# Nanobody design against a Spirosomataceae plasmid stabilization protein

The target was a plasmid stabilization protein from Spirosomataceae. Its site was a mostly helical surface beside an N-terminal strand, mixing hydrophobic and charged residues. All structures and binding effects described here were computed, not measured.

Target sequence: MKVEFDESFEKSIKKLKDPKIKAKLIDLIELLEEVNTVQTIPNIKKMQGFQSFYRIRMGDYRVGFELTDPTTILLIMVAHRKEIYRYFP

Starting nanobody (the binder): QVQLVESGGGLVQAGGSLRLSCGASGTGLDIFYMGWYRQASGKQRELVASIIDEGPLRYADSVKGRFTISRDNAKNTVYLQMNSLKPEDTAVYYCKALLSYNGKYSLYWGQGTQVTVSS

Backbone model:
């Protein structure tokens, strides 16, 4: 799928300090580029009460995105599981 | 306005060496990821080596000990030193980057450079 990046994602990625989490994030982005549908993404959940917003579990971190059309993923945020739901969606 | 420009490909004998370069054009770039991928004829594109942010470095198992990735942040350039080349290293080599230009992150791909290793 096409992967685009929100301005808020840039801010959240700069807060990452753990090299292992950074590597996992790159692997996830490459997976998102390869998939044809969000339903095949491991560890994905649709956000309750929202039509087009999803989250992906990545260790103790979560990656939030919007499906802006059937083929386009807009990455919005990466944050620790304890923090992400204060800001996402 | 951001372009990735690869150079350094060519024809080389088995056991030889090549150095690939990938420069990101533009000013005010914030580079989070740069990596080398390769695609041999009739095969899927695969990761060869990458550098994430300030490091870690990653290598495909098939190139460990032979290839070295490095970066010159002042030039926004990544290098792939390829030693002890084998015919199976023959492929088009692509540079990929995740970088921010004017406050917007995007994924960029280079045009590719051919590496041919003869026996």
């Amino acid at each position: 799928m096409k992967v685009e990046f929100d301005e808020s994602f840039e801010k959240s990625i700069k807060k990452l300090k753990d090299p292992k989490i950074k590597a996992k994030l790159i692997d996830l982005i490459e997976l998102l580029e390869e998939v044809n549908t969000v339903q095949t993404i491991p560890n994905i959940k649709k956000m309750q009460g929202f039509q087009s917003f999803y989250r992906i579990r990545m260790g103790d971190y979560r990656v939030g995105f919007e499906l802006t059309d059937p083929t386009t993923i807009l990455l919005i945020m990466v944050a620790h599981r304890k923090e992400i739901y204060r800001y996402f969606p | 306005q951001v372009q990735l420009v690869e150079s350094g490909g060519g024809l080389v004998q088995a056991g030889g060496s090549l150095r690939l370069s990938c420069g990101a054009s533009g000013t005010g770039l914030d580079i989070f990821y740069m990596g080398w991928y390769r695609q041999a004829s009739g095969k899927q594109r695969e990761l060869v080596a990458s550098i994430i942010d300030e490091g870690p470095l990653r290598y495909a198992d098939s190139v460990k000990g032979r290839f070295t990735i490095s970066r010159d942040n002042a030039k926004n350039t990544v290098y792939l030193q390829m030693n002890s080349l084998k015919p199976e290293d023959t492929a088009v080599y692509y540079c990929k980057a995740l970088l921010s230009y004017n406050g917007k992150y995007s994924l960029y791909w280079g045009q590719g450079t051919q590496v041919t290793v003869s026996s």

Each round substituted binder residues in the running best, initially this starting sequence.

1. Y33K/Y105F changed CDR1 Tyr33, which lay against target Ile26, and CDR3 Tyr105, which touched target Phe5, Glu10 and Ile13. Predicted affinity fell sharply, and no reliable pose emerged. A charge beside hydrophobic Ile26 may have been costly, but the two substitutions were not separated.

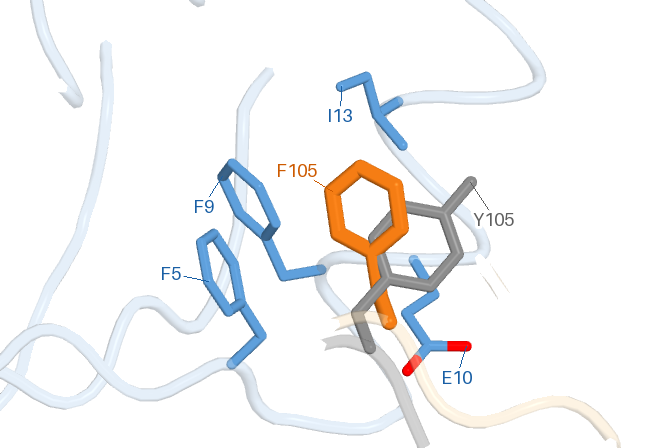
Y105F near target Phe5, Phe9, Glu10 and Ile13, with the old side chain gray, the new one orange and target residues blue. In every panel, a dashed line is a polar contact in that particular model; only those that persist from model to model count as bonds in the text.

2. I52E/P56S altered CDR2, where Ile52 touched target Lys22, Ala23 and Ile26, and Pro56 met target Pro19. The pair ranked worse. Ser56 still met Pro19, while Glu52 formed a salt bridge with Lys22 but lost Ala23 and Ile26. The added charge pairing perhaps could not repay the lost hydrophobic packing.

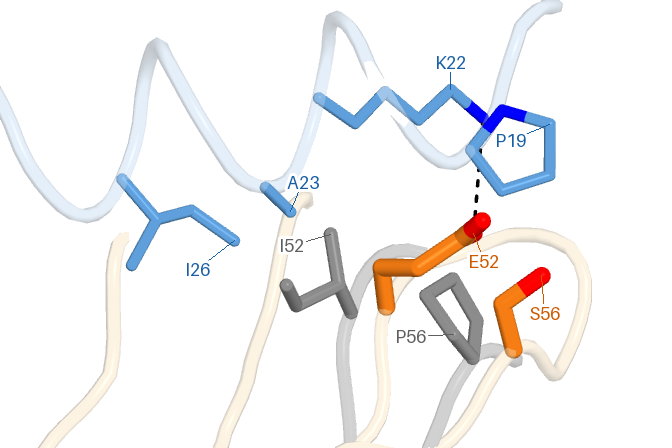
I52E/P56S with target Pro19, Lys22, Ala23 and Ile26.

3. G103A/K104N replaced CDR3 residues that only grazed the target, Gly103 at Glu7 and Glu10, and Lys104 at Glu10. The variant came out behind in the prediction. Asn104 gained a backbone hydrogen bond to target Glu10 and Ala103 stayed peripheral, so the contacts did not explain the decline.

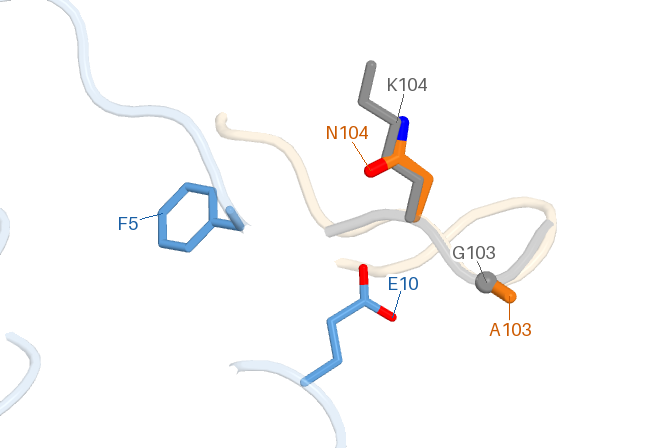
G103A/K104N beside target Phe5 and Glu10.

4. S100D replaced a CDR3 serine that was hydrogen-bonded to target Glu10. Predicted affinity fell. Asp100 set its negative charge against that glutamate, probably turning an attraction into a repulsion, and binder Phe32 lost contact with target Ile26.

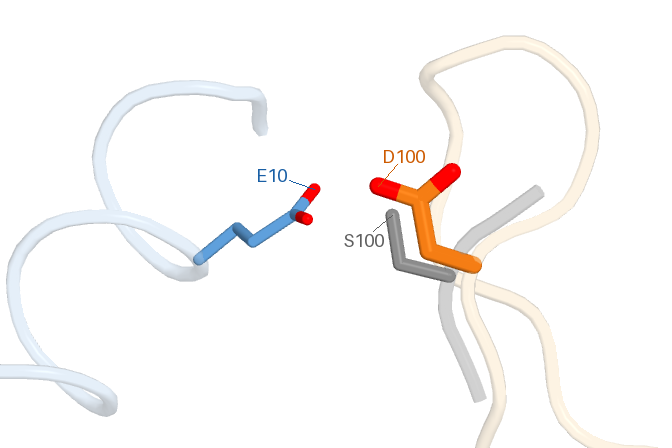
S100D with target Glu10.

5. D30N/Y101S changed CDR1 Asp30, which sat near the like charge of target Glu10, and CDR3 Tyr101, which had no consistent target partner. The pair ranked better and became the running best. Asn30 only brushed Glu10 and Ser101 remained unengaged, making relief of repulsion a plausible reason, though neither substitution was tried alone. Elsewhere, binder Phe32 gained target Leu25, binder Ile52 shifted from target Ala23 and Ile26 to Pro19, and binder Asp53 lost its salt bridge to target Lys22.

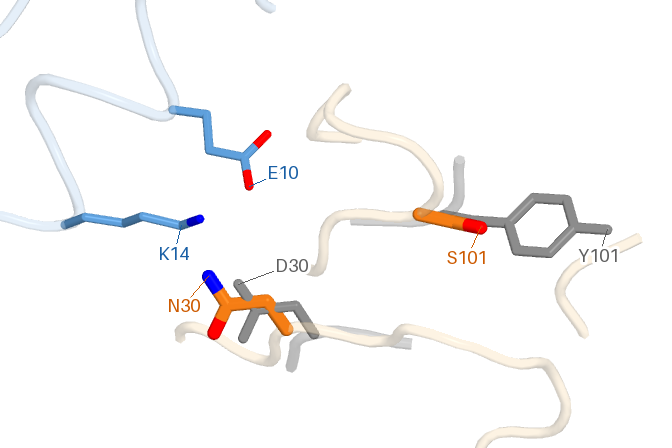
D30N/Y101S with target Glu10 and Lys14.

6. L107D replaced a CDR3 leucine resting on target Phe5, Ile29 and Glu33. It was predicted to be severely damaging. Asp107 kept only the packing against Phe5 and brought a negative charge near Glu33, likely adding repulsion to a loss of hydrophobic contact.

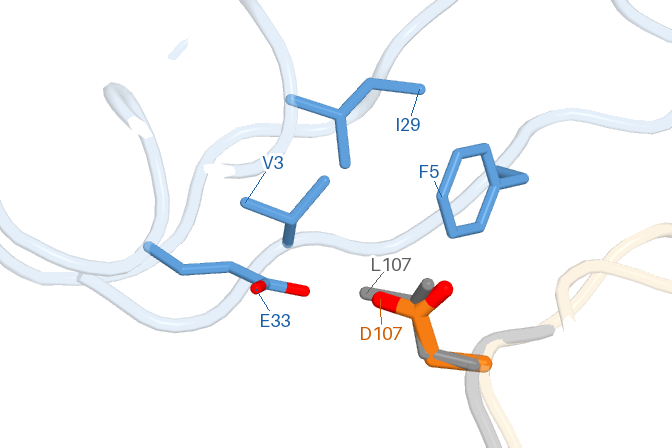
L107D among target Val3, Phe5, Ile29 and Glu33.

7. F32A/Y33N removed two CDR1 rings: Phe32 touched target Ile13, Lys22, Leu25 and Ile26, and Tyr33 also met Ile26. The variant ranked far worse and could not be placed with confidence. The small replacements presumably left this hydrophobic patch poorly covered.

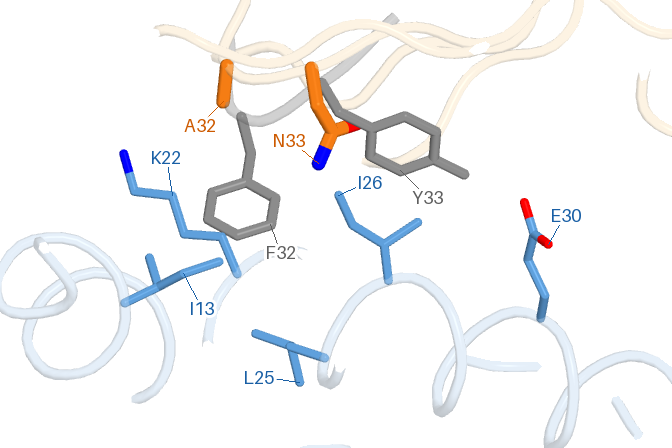
F32A/Y33N laid onto the earlier design's pose, with target Ile13, Lys22, Leu25, Ile26 and Glu30.

8. F32V changed only the ring spanning target Ile13, Lys22, Leu25 and Ile26. Predicted affinity dropped steeply. Val32 reached just Ile13, suggesting that this position needed bulk and reach as well as hydrophobicity.

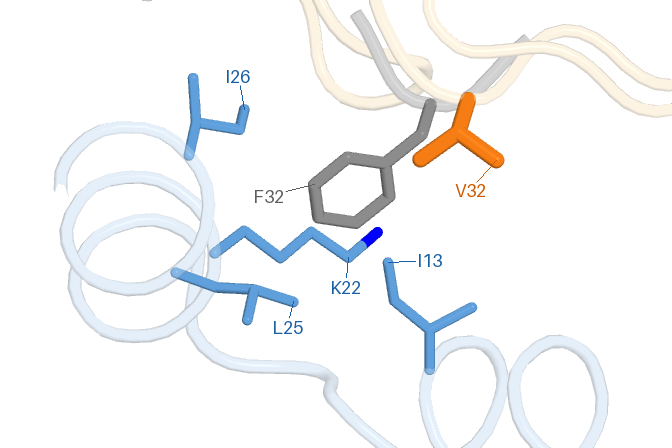
F32V facing target Ile13, Lys22, Leu25 and Ile26.

9. R58H replaced the CDR2 arginine that formed a salt bridge with target Asp27. The prediction put it behind the running best. His58 made no lasting contact, probably because histidine is shorter and mostly uncharged at neutral pH.

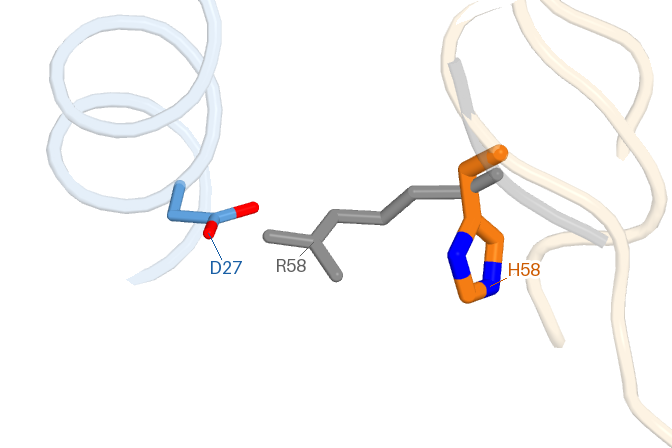
R58H near target Asp27.

10. K96L exchanged a CDR3 lysine, then paired with target Glu33, for leucine. It ranked much worse. Leu96 touched target Glu30, but the salt bridge was gone and binder Phe32 lost target Leu25. These neighboring target acids appeared to favor a positive partner over a nonpolar one.

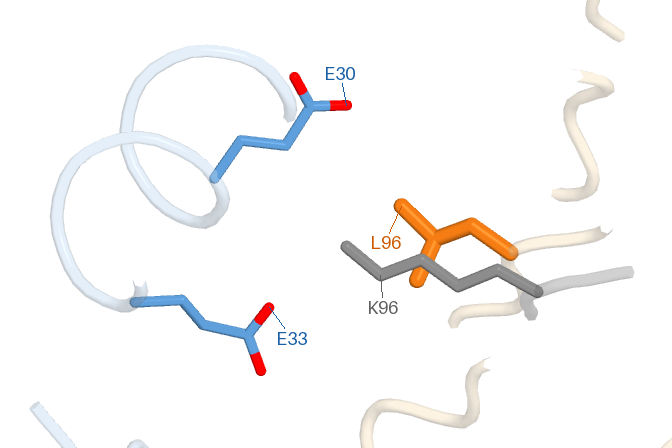
K96L beside target Glu30 and Glu33.

11. P56I replaced a CDR2 proline that had no stable target contact in the running best. Predicted affinity rose, and the substitution was carried forward. Ile56 lay against target Pro19 and Lys22, binder Ile52 returned from Pro19 to target Ala23 and Ile26, and binder Asp53 settled against Lys22. The larger hydrophobic side chain probably seated the loop better, even though binder Glu54 and Leu57 gave up contacts.

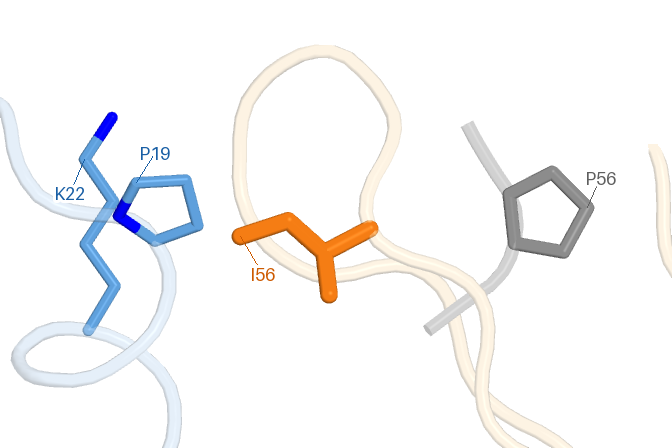
P56I with target Pro19 and Lys22, the old binder laid onto the new pose.

12. R58L put leucine in place of the arginine paired with target Asp27. This was predicted to be damaging. Like histidine earlier, Leu58 found no consistent partner, supporting the idea that a long, positive side chain suited this position.

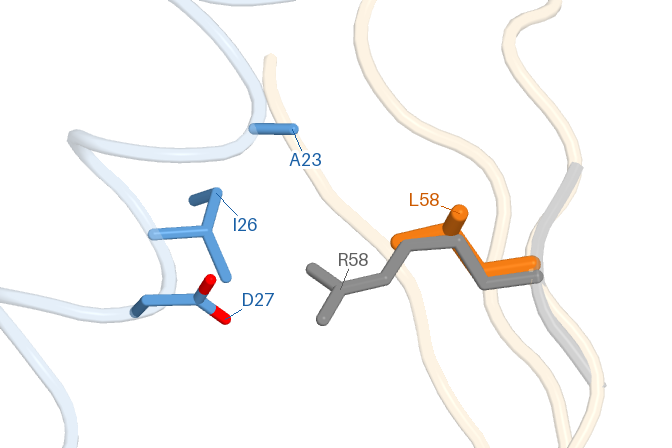
R58L with target Ala23, Ile26 and Asp27.

13. D53L removed a CDR2 aspartate that lay against target Lys22 and by now had regained its salt bridge there. The variant came out far behind in the prediction. Leu53 did not engage the target, and binder Ile56 also lost Lys22. The charge pair may have helped hold that lysine against the loop.

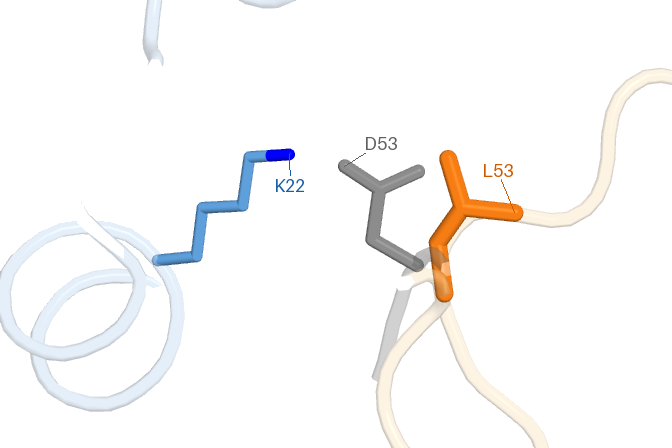
D53L beside target Lys22.

14. D53V/S100M changed both the aspartate paired with target Lys22 and the serine hydrogen-bonded to target Glu10. Predicted affinity fell heavily, with no dependable model of the complex. Neither nonpolar replacement would be expected to preserve those interactions, though their separate costs were unknown.

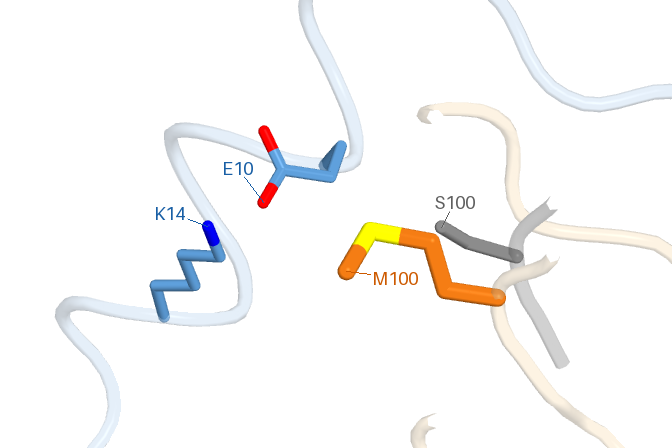
S100M near target Glu10 and Lys14.

15. L98Y enlarged a CDR3 leucine that touched target Phe5. It ranked far worse. Tyr98 reached target Val3, Phe5, Ile29 and Glu33 and hydrogen-bonded to Glu33, but the pose shifted: binder Phe32 lost target Lys22, and binder Ile52 lost target Ala23. Despite its extra contacts, the ring may have pushed the binder out of a better overall fit.

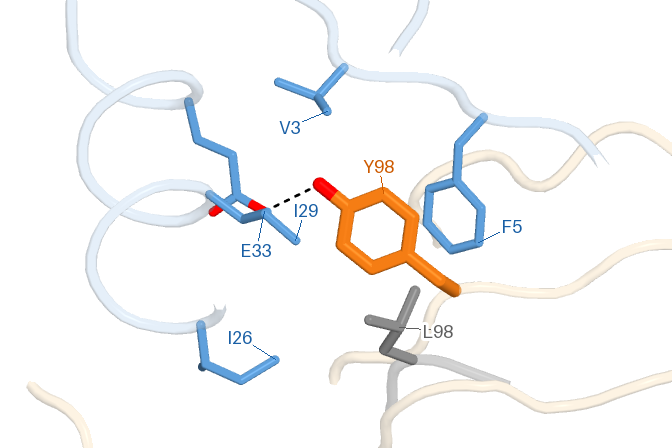
L98Y among target Val3, Phe5, Ile26, Ile29 and Glu33.

16. D53Y/L107D replaced the salt-bridge partner of target Lys22 and the leucine covering target Phe5, Ile29 and Glu33. The combination was predicted to be highly damaging, and its pose was uncertain. L107D had already been costly alone, and losing the charge at position 53 probably contributed too.

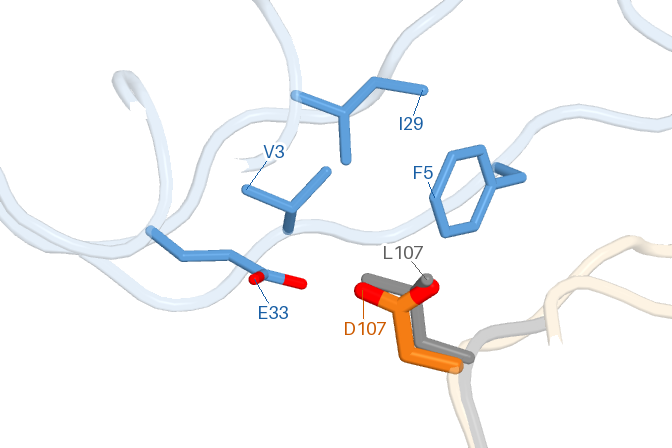
L107D with target Val3, Phe5, Ile29 and Glu33.

17. K104L replaced a CDR3 lysine that now rested against target Glu7. The substitution was predicted to be advantageous and joined the running best. Leu104 kept the Glu7 contact, while binder Lys96 regained a salt bridge to target Glu30 that the starting design had made. Lys104 had supplied packing without a salt bridge, so its charge may have been dispensable, but the local contacts did not clearly explain the gain.

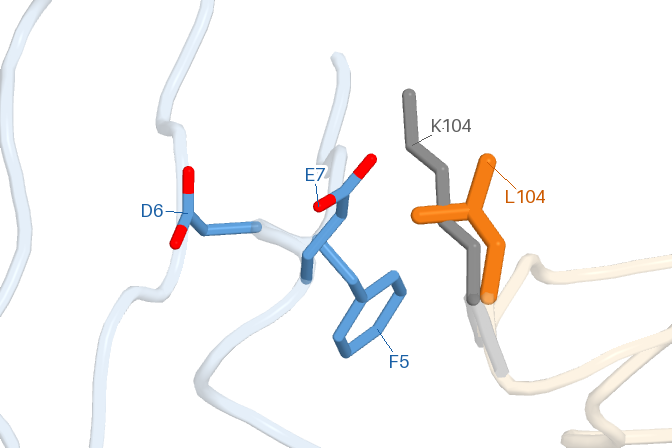
K104L near target Phe5, Asp6 and Glu7.

The overall best design carried D30N/P56I/Y101S/K104L. It ranked far better than the start, and its interface was predicted with confidence.

Final sequence: QVQLVESGGGLVQAGGSLRLSCGASGTGLNIFYMGWYRQASGKQRELVASIIDEGILRYADSVKGRFTISRDNAKNTVYLQMNSLKPEDTAVYYCKALLSSNGLYSLYWGQGTQVTVSS

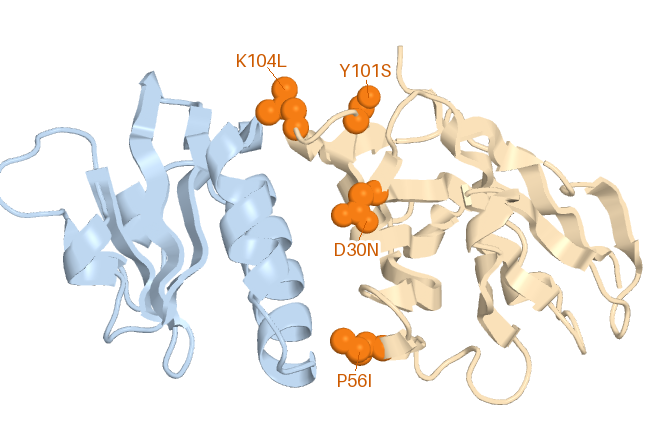
The final complex, with the target pale blue, the binder pale orange and side chains that differ from the start as orange spheres.

Against this target, the predictions favored a hydrophobic center flanked by complementary charges. At the center, they preferred a large aromatic at binder position 32, over target Ile13, Leu25 and Ile26, and leucines at binder 98 and 107, around target Phe5. Binder Tyr33, Ile52 and Tyr105 added packing, although they were only changed alongside other residues. At the edges, isoleucine at binder 56 and leucine at binder 104 each raised predicted affinity.

The favored polar partners were binder Asp53 for target Lys22, binder Arg58 for target Asp27, binder Lys96 for target Glu30 and Glu33, and neutral binder Ser100, probably with Asn30, near target Glu10. Binder framework Tyr37 also hydrogen-bonded to Glu30 but was never varied. The predictions disfavored placing acids beside target Glu10 or Glu33, removing the salt bridges, shrinking binder Phe32, and enlarging binder Leu98 to tyrosine.